Designing a minibinder against a Bacteroidota restriction endonuclease subunit R

This site posed the problem of covering a hydrophobic, partly aromatic surface interspersed with polar side chains and exposed backbone. Burying nonpolar groups is generally favorable, but polar groups buried alongside them need partners to replace the water they lose.

The target was restriction endonuclease subunit R from Bacteroidota, possibly a single domain of it: MSQIDLLKYSQEVKISKVEGKSYIYDVIRKKDIVLQPEELVRQCAVLYLIHELEISKNLIRVEKGIKVNGLFRRCDIIVYDRNGIPLLIVECKRPNQAVNQKVFNQIAMYNIPLQVPYLMLTNGSTNYFCSINFEESNYKFLEELPKYEKLNGKS

The starting design was an 87-residue minibinder: QILEFFKELKEDEEFMELFEKLKKDPSQKNFFKIIFRMGQKYMSVYGDDFDAFKKAFSEIFDEIDFSEENMAKKFAEKVEEYLELAQ

Computed backbone of the complex, before any changes:
Amino acid sequence: MSQIDLLKYSQEVKISKVEGKSYIYDVIRKKDIVLQPEELVRQCAVLYLIHELEISKNLIRVEKGIKVNGLFRRCDIIVYDRNGIPLLIVECKRPNQAVNQKVFNQIAMYNIPLQVPYLMLTNGSTNYFCSINFEESNYKFLEELPKYEKLNGKS
Amino acid sequence: QILEFFKELKEDEEFMELFEKLKKDPSQKNFFKIIFRMGQKYMSVYGDDFDAFKKAFSEIFDEIDFSEENMAKKFAEKVEEYLELAQ
């Protein structure tokens, strides 16, 4: 469990209002999205990945319905290694949705077949991290993710 | 639909071999391997729809706390329950 409050980045997101509706700017897809609680968490998580883990925007996708290792998956955020292979998947929940170790363990289990070496779960204020080693058939829960250089360079 | 999946698992020699190993030794390594095979089998039978697998997995194993030391044993017991129901 991480005590990092990703919602601190809410001061850095671009929010606009058009005809009474609020929009948040998606820095990855470069367009305004209707502001909803989960979308705020997603954009704050993107800024965390860029600023604290030093991940280039061009390695981040914020998409629904992508293929990951030949498998179709709806991902909130996916990070690629420099060879274009999925490296990290982030699942985002609304701020008021409880997340805990039990919920995260289940998520980690059903993600094993995707063969993605890192997982993250966040509701904006509570974060969980996991590494999955497919060659050794094990997984390990982490207190934080390393910066991109170590994520991409682990051997 | 879940029972049909377990009928397919029952006929999968690799899955059943992993399941017997898991029952004898409910280690993290044997648990990891059977989860991986289960996911591969699901997708080979029902296509590459990971969201469907995720939903089925959650429904089957909802009561298991995978953070507990005995989770692999509980997982094996739940799998055995479904294999017996799938005829």

All structures and binding outcomes were computed, and none was measured. Each variant was made from, and compared with, the best design so far, called the template. Substitutions always refer to the binder.

Given F5L, the first variant was expected to bind about as well as the template. Neither side chain at this helix 1 position made steady contact with the target. Some contacts shifted elsewhere, including the loss of a backbone hydrogen bond from binder F66 to target N105, at no evident cost. The template was kept.

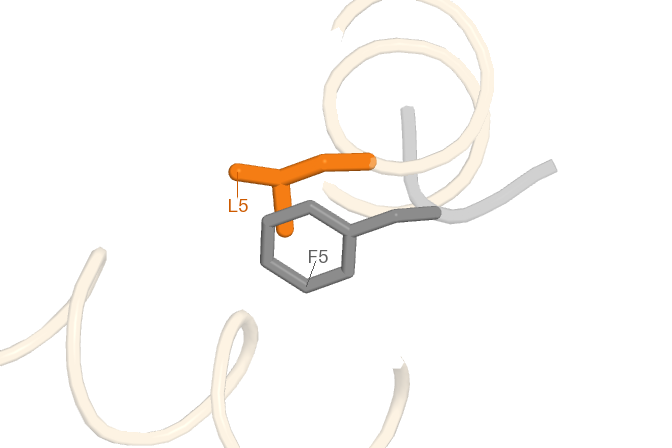
F5L is shown with the old side chain in gray and the new one in orange, and no target residue (blue in the close-ups) is near enough to be drawn. In every panel, a dashed line is a polar contact in that particular model; a bond that most other predictions lack is treated as absent in the text.

With K54Y, the predicted complex seemed far more loosely bound. The lysine, in helix 4, had rested against target Y110. The variant could not be placed reliably on the target, so it is only an inference that a rigid ring fitted poorly where a flexible, charged chain had been.

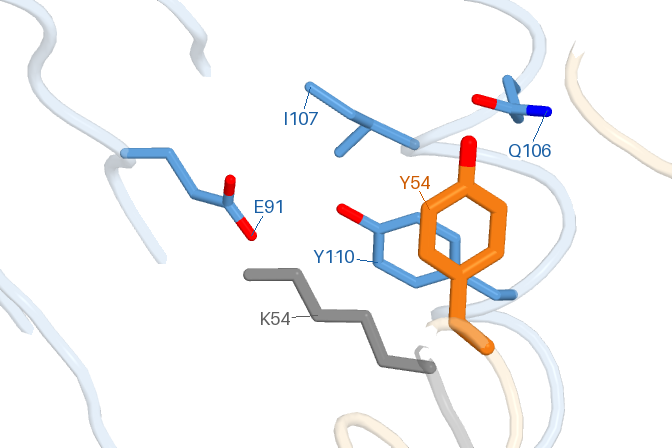
K54Y is overlaid on the template's pose near target E91, Q106, I107 and Y110.

When F66L was present, the binder's hold was predicted to loosen. This loop phenylalanine had lain against target N105, Q106 and M109. Leucine left Q106, lost the backbone hydrogen bond to N105 and reached target Y139 and F141 instead. The shifted loop may have fitted less well, despite new contacts from neighboring binder residues.

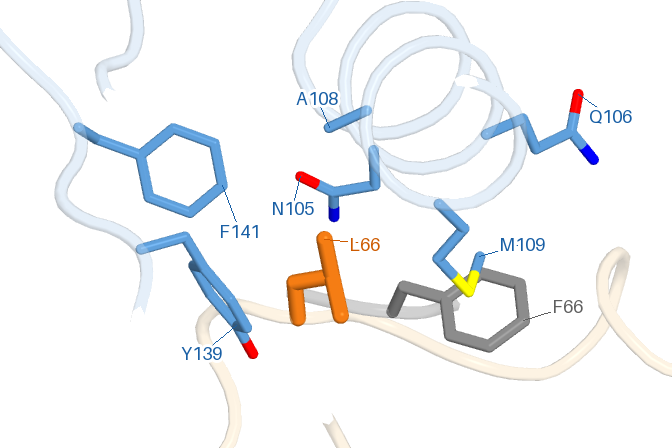
F66L is shown with target N105, Q106, A108, M109, Y139 and F141.

K33Y and F57Y together were computed to strongly disfavor complex formation. In the template, K33 in helix 3 touched target S137, and F57 in helix 4 lay against target Q106, M109 and Y110. No dependable arrangement emerged for the variant, and neither tyrosine could be blamed separately.

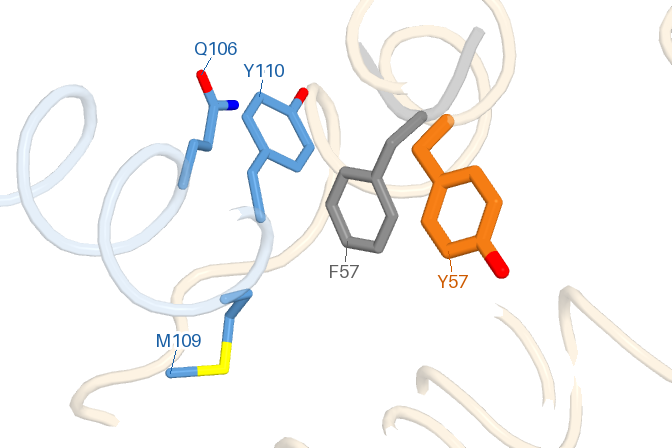
F57Y is shown with target Q106, M109 and Y110.

The binder with F53P was expected to bind far less avidly than the template. The phenylalanine had covered target Y110 and P113 from helix 4. Proline removed that ring and, lacking a backbone NH, may also have distorted the helix. The variant's position on the target was left uncertain.

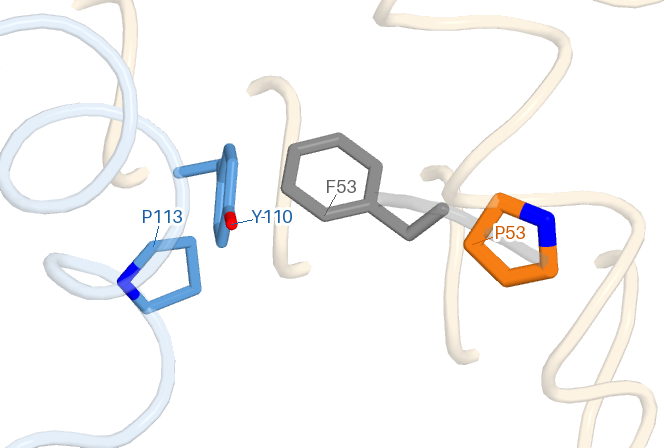
F53P is overlaid on the template's pose beside target Y110 and P113.

F32L appeared in the model to impair binding severely. From helix 3, the phenylalanine had fitted among target I112, I132, F134, S137 and N138. Leucine picked up target Y139 but lost I132 and F134, suggesting that it was too short to fill this hydrophobic hollow. The backbone hydrogen bond between binder F50 and target F72 also disappeared.

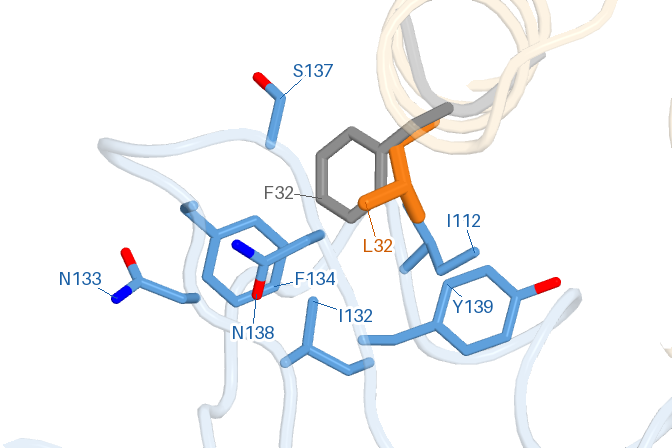
F32L is shown with target I112, I132, F134 and the S137 to Y139 stretch.

Given F32M, the variant was expected to fall short of the template, though by less than with leucine. Methionine reached the same target residues as phenylalanine, including I132 and F134, while binder F36 and F57 lost some packing. Reach probably mattered here, but a flexible chain seemed an incomplete replacement for a broad, flat ring.

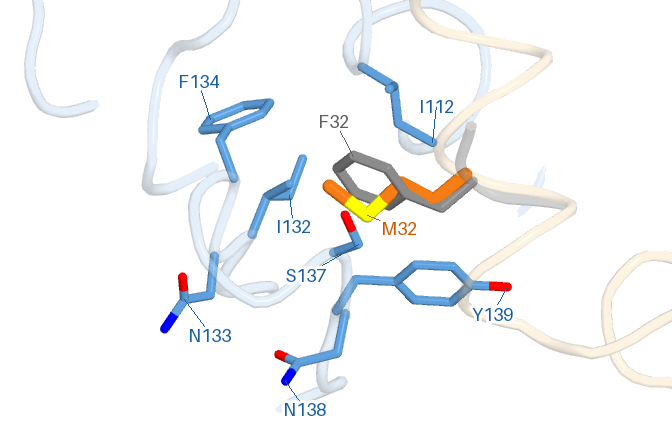
F32M is shown with target I112, I132, F134 and the S137 to Y139 stretch.

With D48P and F50Y, the modelled complex seemed more tightly bound, and this variant became the template. In the loop before helix 4, proline gave up the aspartate's salt bridge to target K67 but added packing against target F72 to the existing contact with L71. Tyrosine stayed against target R73, Y110 and L114 and formed a hydrogen bond to N111. Both positions kept their backbone hydrogen bonds to F72.

Proline may have stiffened the loop for this backbone pairing, and the tyrosine hydroxyl may have suited its polar neighbor, but their contributions were not separated. Elsewhere, binder F36 gained target F134, and binder F61 settled against target Q106 and M109 as F57 drew back.

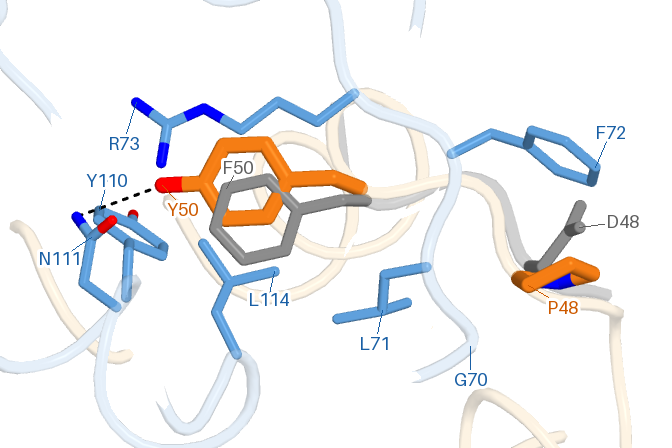
D48P and F50Y are shown with target G70 to R73, Y110, N111 and L114.

When F36R and K54R were both present, the hold was predicted to weaken. The helix 3 phenylalanine had touched target I112, P113, Q115 and F134. Arginine formed a hydrogen bond to Q115 but lost P113 and F134. Binder R54 stayed on target Y110 and formed a salt bridge with E91, while coming close to the positively charged R73. Lost hydrophobic cover, charge repulsion or both could have outweighed the new polar contacts.

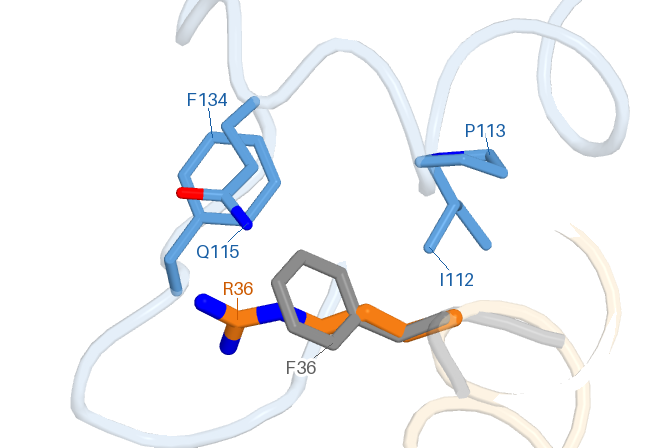
F36R is shown with target I112, P113, Q115 and F134.

F57L with F66M was computed to leave complex formation essentially unaffected, so the template stayed. Binder F57 had by then only grazed target Y110, and leucine packed against it. Methionine exchanged target M109 for K102 but, unlike the earlier leucine at position 66, kept Q106 and the backbone hydrogen bond to N105. Both rings seemed replaceable in this combination, although opposing effects could have cancelled.

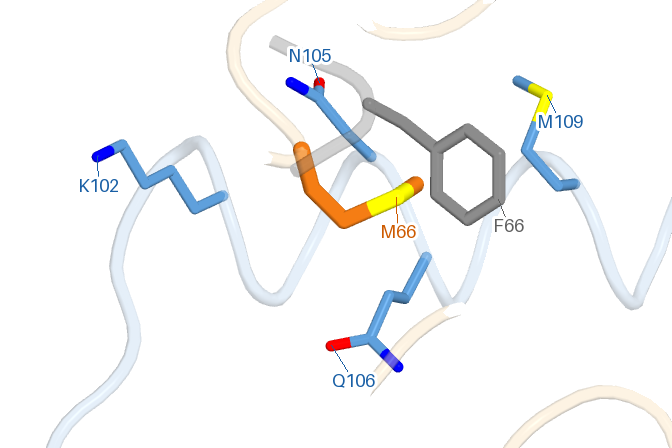
F66M is shown with target K102, N105, Q106 and M109.

The binder with M43V was expected to bind less avidly than the template. Both side chains touched target L71 from helix 3, while binder Y50 moved its hydrogen bond from target N111 to the Y110 backbone. These contacts did not clearly explain the loss. Valine, short and branched near the backbone, may have covered L71 less fully or suited the helix less well.

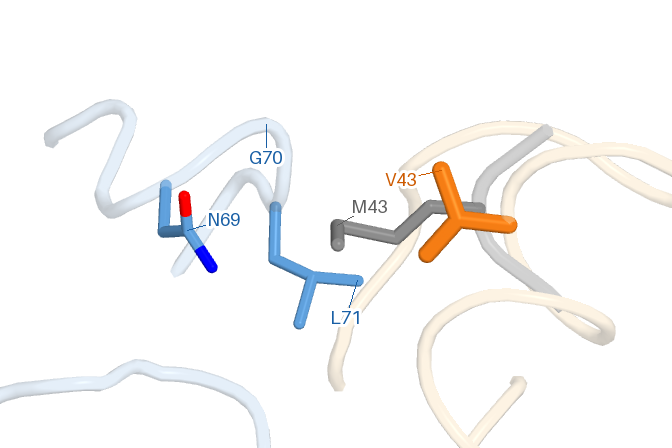
M43V is shown with target N69, G70 and L71.

E77D appeared to have little effect on predicted binding and was not carried forward. The substitution shortened an acidic side chain in helix 5, and neither version had a lasting contact with the target. Binder F36 lost its contact with target F134 without a clear penalty.

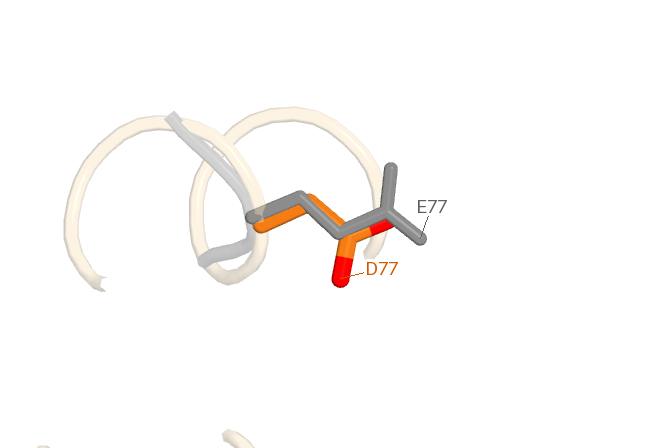
E77D is shown with no target residue near enough to be drawn.

Given F53M and F57N, the variant was expected to fall far short of the template, and it had no trustworthy bound pose. The pair removed the ring covering target Y110 and P113 and put a small polar group a helical turn away. Poorer packing on Y110, or a less stable helix 4, was plausible, but the effects could not be assigned to either substitution.

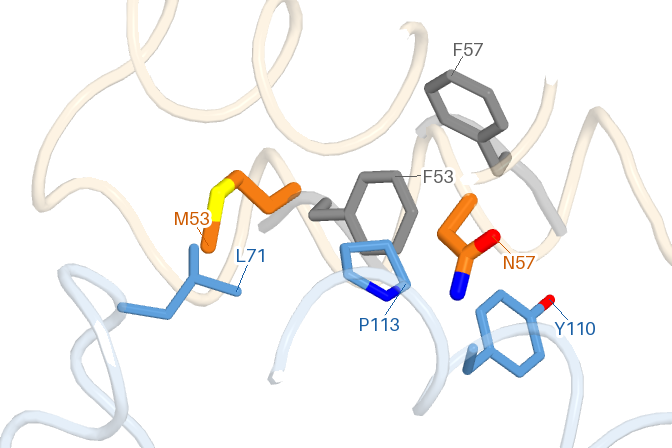
F53M and F57N are overlaid on the template's pose near target L71, Y110 and P113.

With F61L, the predicted complex seemed much more loosely bound. This helix 4 phenylalanine had spanned target Q106, M109 and Y110, whereas leucine touched only Y110. The neighboring hydrogen bond from binder D62 to target Q106 was also lost. The ring's breadth was probably needed to cover this stretch of target helix.

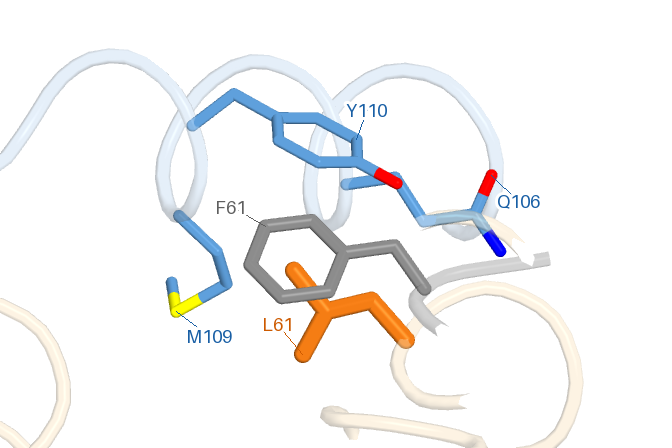
F61L is shown with target Q106, M109 and Y110.

When Q28L and Y50E were combined, the hold was predicted to loosen sharply, and the model found no convincing placement. Binder Q28, in helix 3, had touched target Y139, while binder Y50 had sat among target R73, Y110 and L114. Burying a carboxylate there could have been costly even beside an arginine, though Q28L may also have contributed.

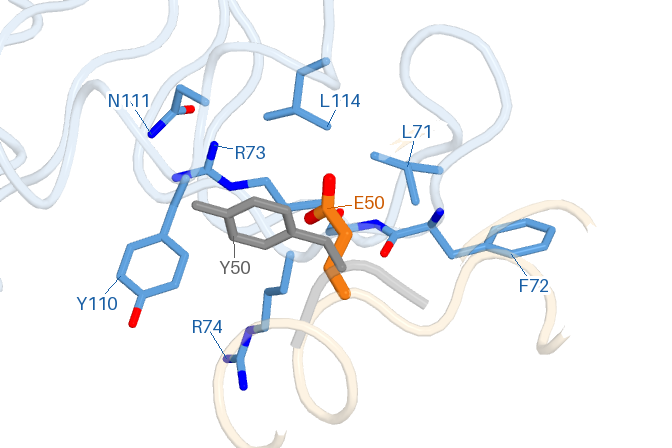
Y50E is overlaid on the template's pose near target L71 to R74, Y110, N111 and L114.

F53Y was computed to favor complex formation, and it was carried forward. Tyrosine preserved the packing on target Y110 and P113 and added a hydrogen bond to the Y110 backbone. The likely benefit was a polar partner for that backbone with no loss of aromatic cover. Binder Y50 gained target L71 and lost its hydrogen bond to N111, which suggested that this bond was dispensable.

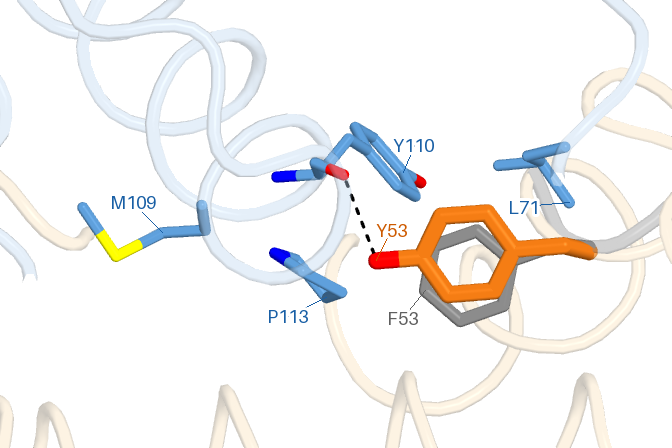
F53Y is shown with target L71, M109, Y110 and P113.

This last variant, carrying D48P, F50Y and F53Y, was the best overall. It had a well-defined modelled interface and was predicted to bind far better than the starting design.

Its sequence was: QILEFFKELKEDEEFMELFEKLKKDPSQKNFFKIIFRMGQKYMSVYGPDYDAYKKAFSEIFDEIDFSEENMAKKFAEKVEEYLELAQ

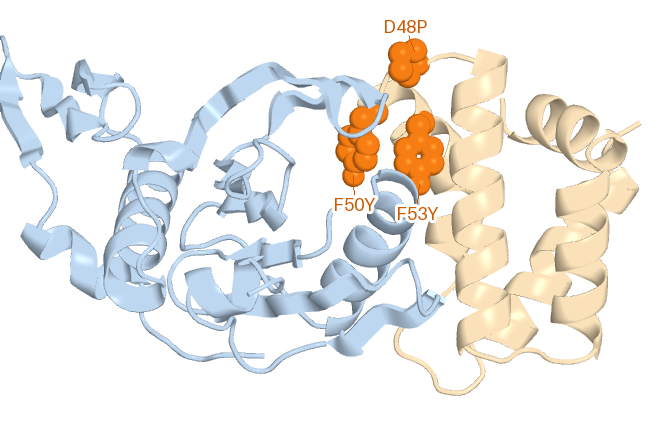
The final complex is shown with the target in pale blue, the binder in pale orange and the side chains changed from the start as orange spheres.

The predictions favored a binder that covered this target's hydrophobic surface with aromatic rings. The clearest preferences were phenylalanine at binder position 32, reaching target I132 and F134, phenylalanine at 61, spanning target Q106, M109 and Y110, and tyrosine at 53, covering target Y110 and P113 while hydrogen bonding to the backbone. Binder P48 and Y50 were favored as a pair, with their backbones bonded to target F72. Methionine was preferred to valine at 43, against target L71, and the evidence for keeping F36 was less direct.

Positions 57 and 66 jointly accepted leucine and methionine, and the conservative changes at 5 and 77, away from the interface, made little difference. The predictions argued against smaller or more flexible side chains at 32, leucine at 61 or 66, proline at 53 and tyrosine at 54. Variants that put a charge in place of the ring at 36 or 50 also fared worse, although each carried another substitution.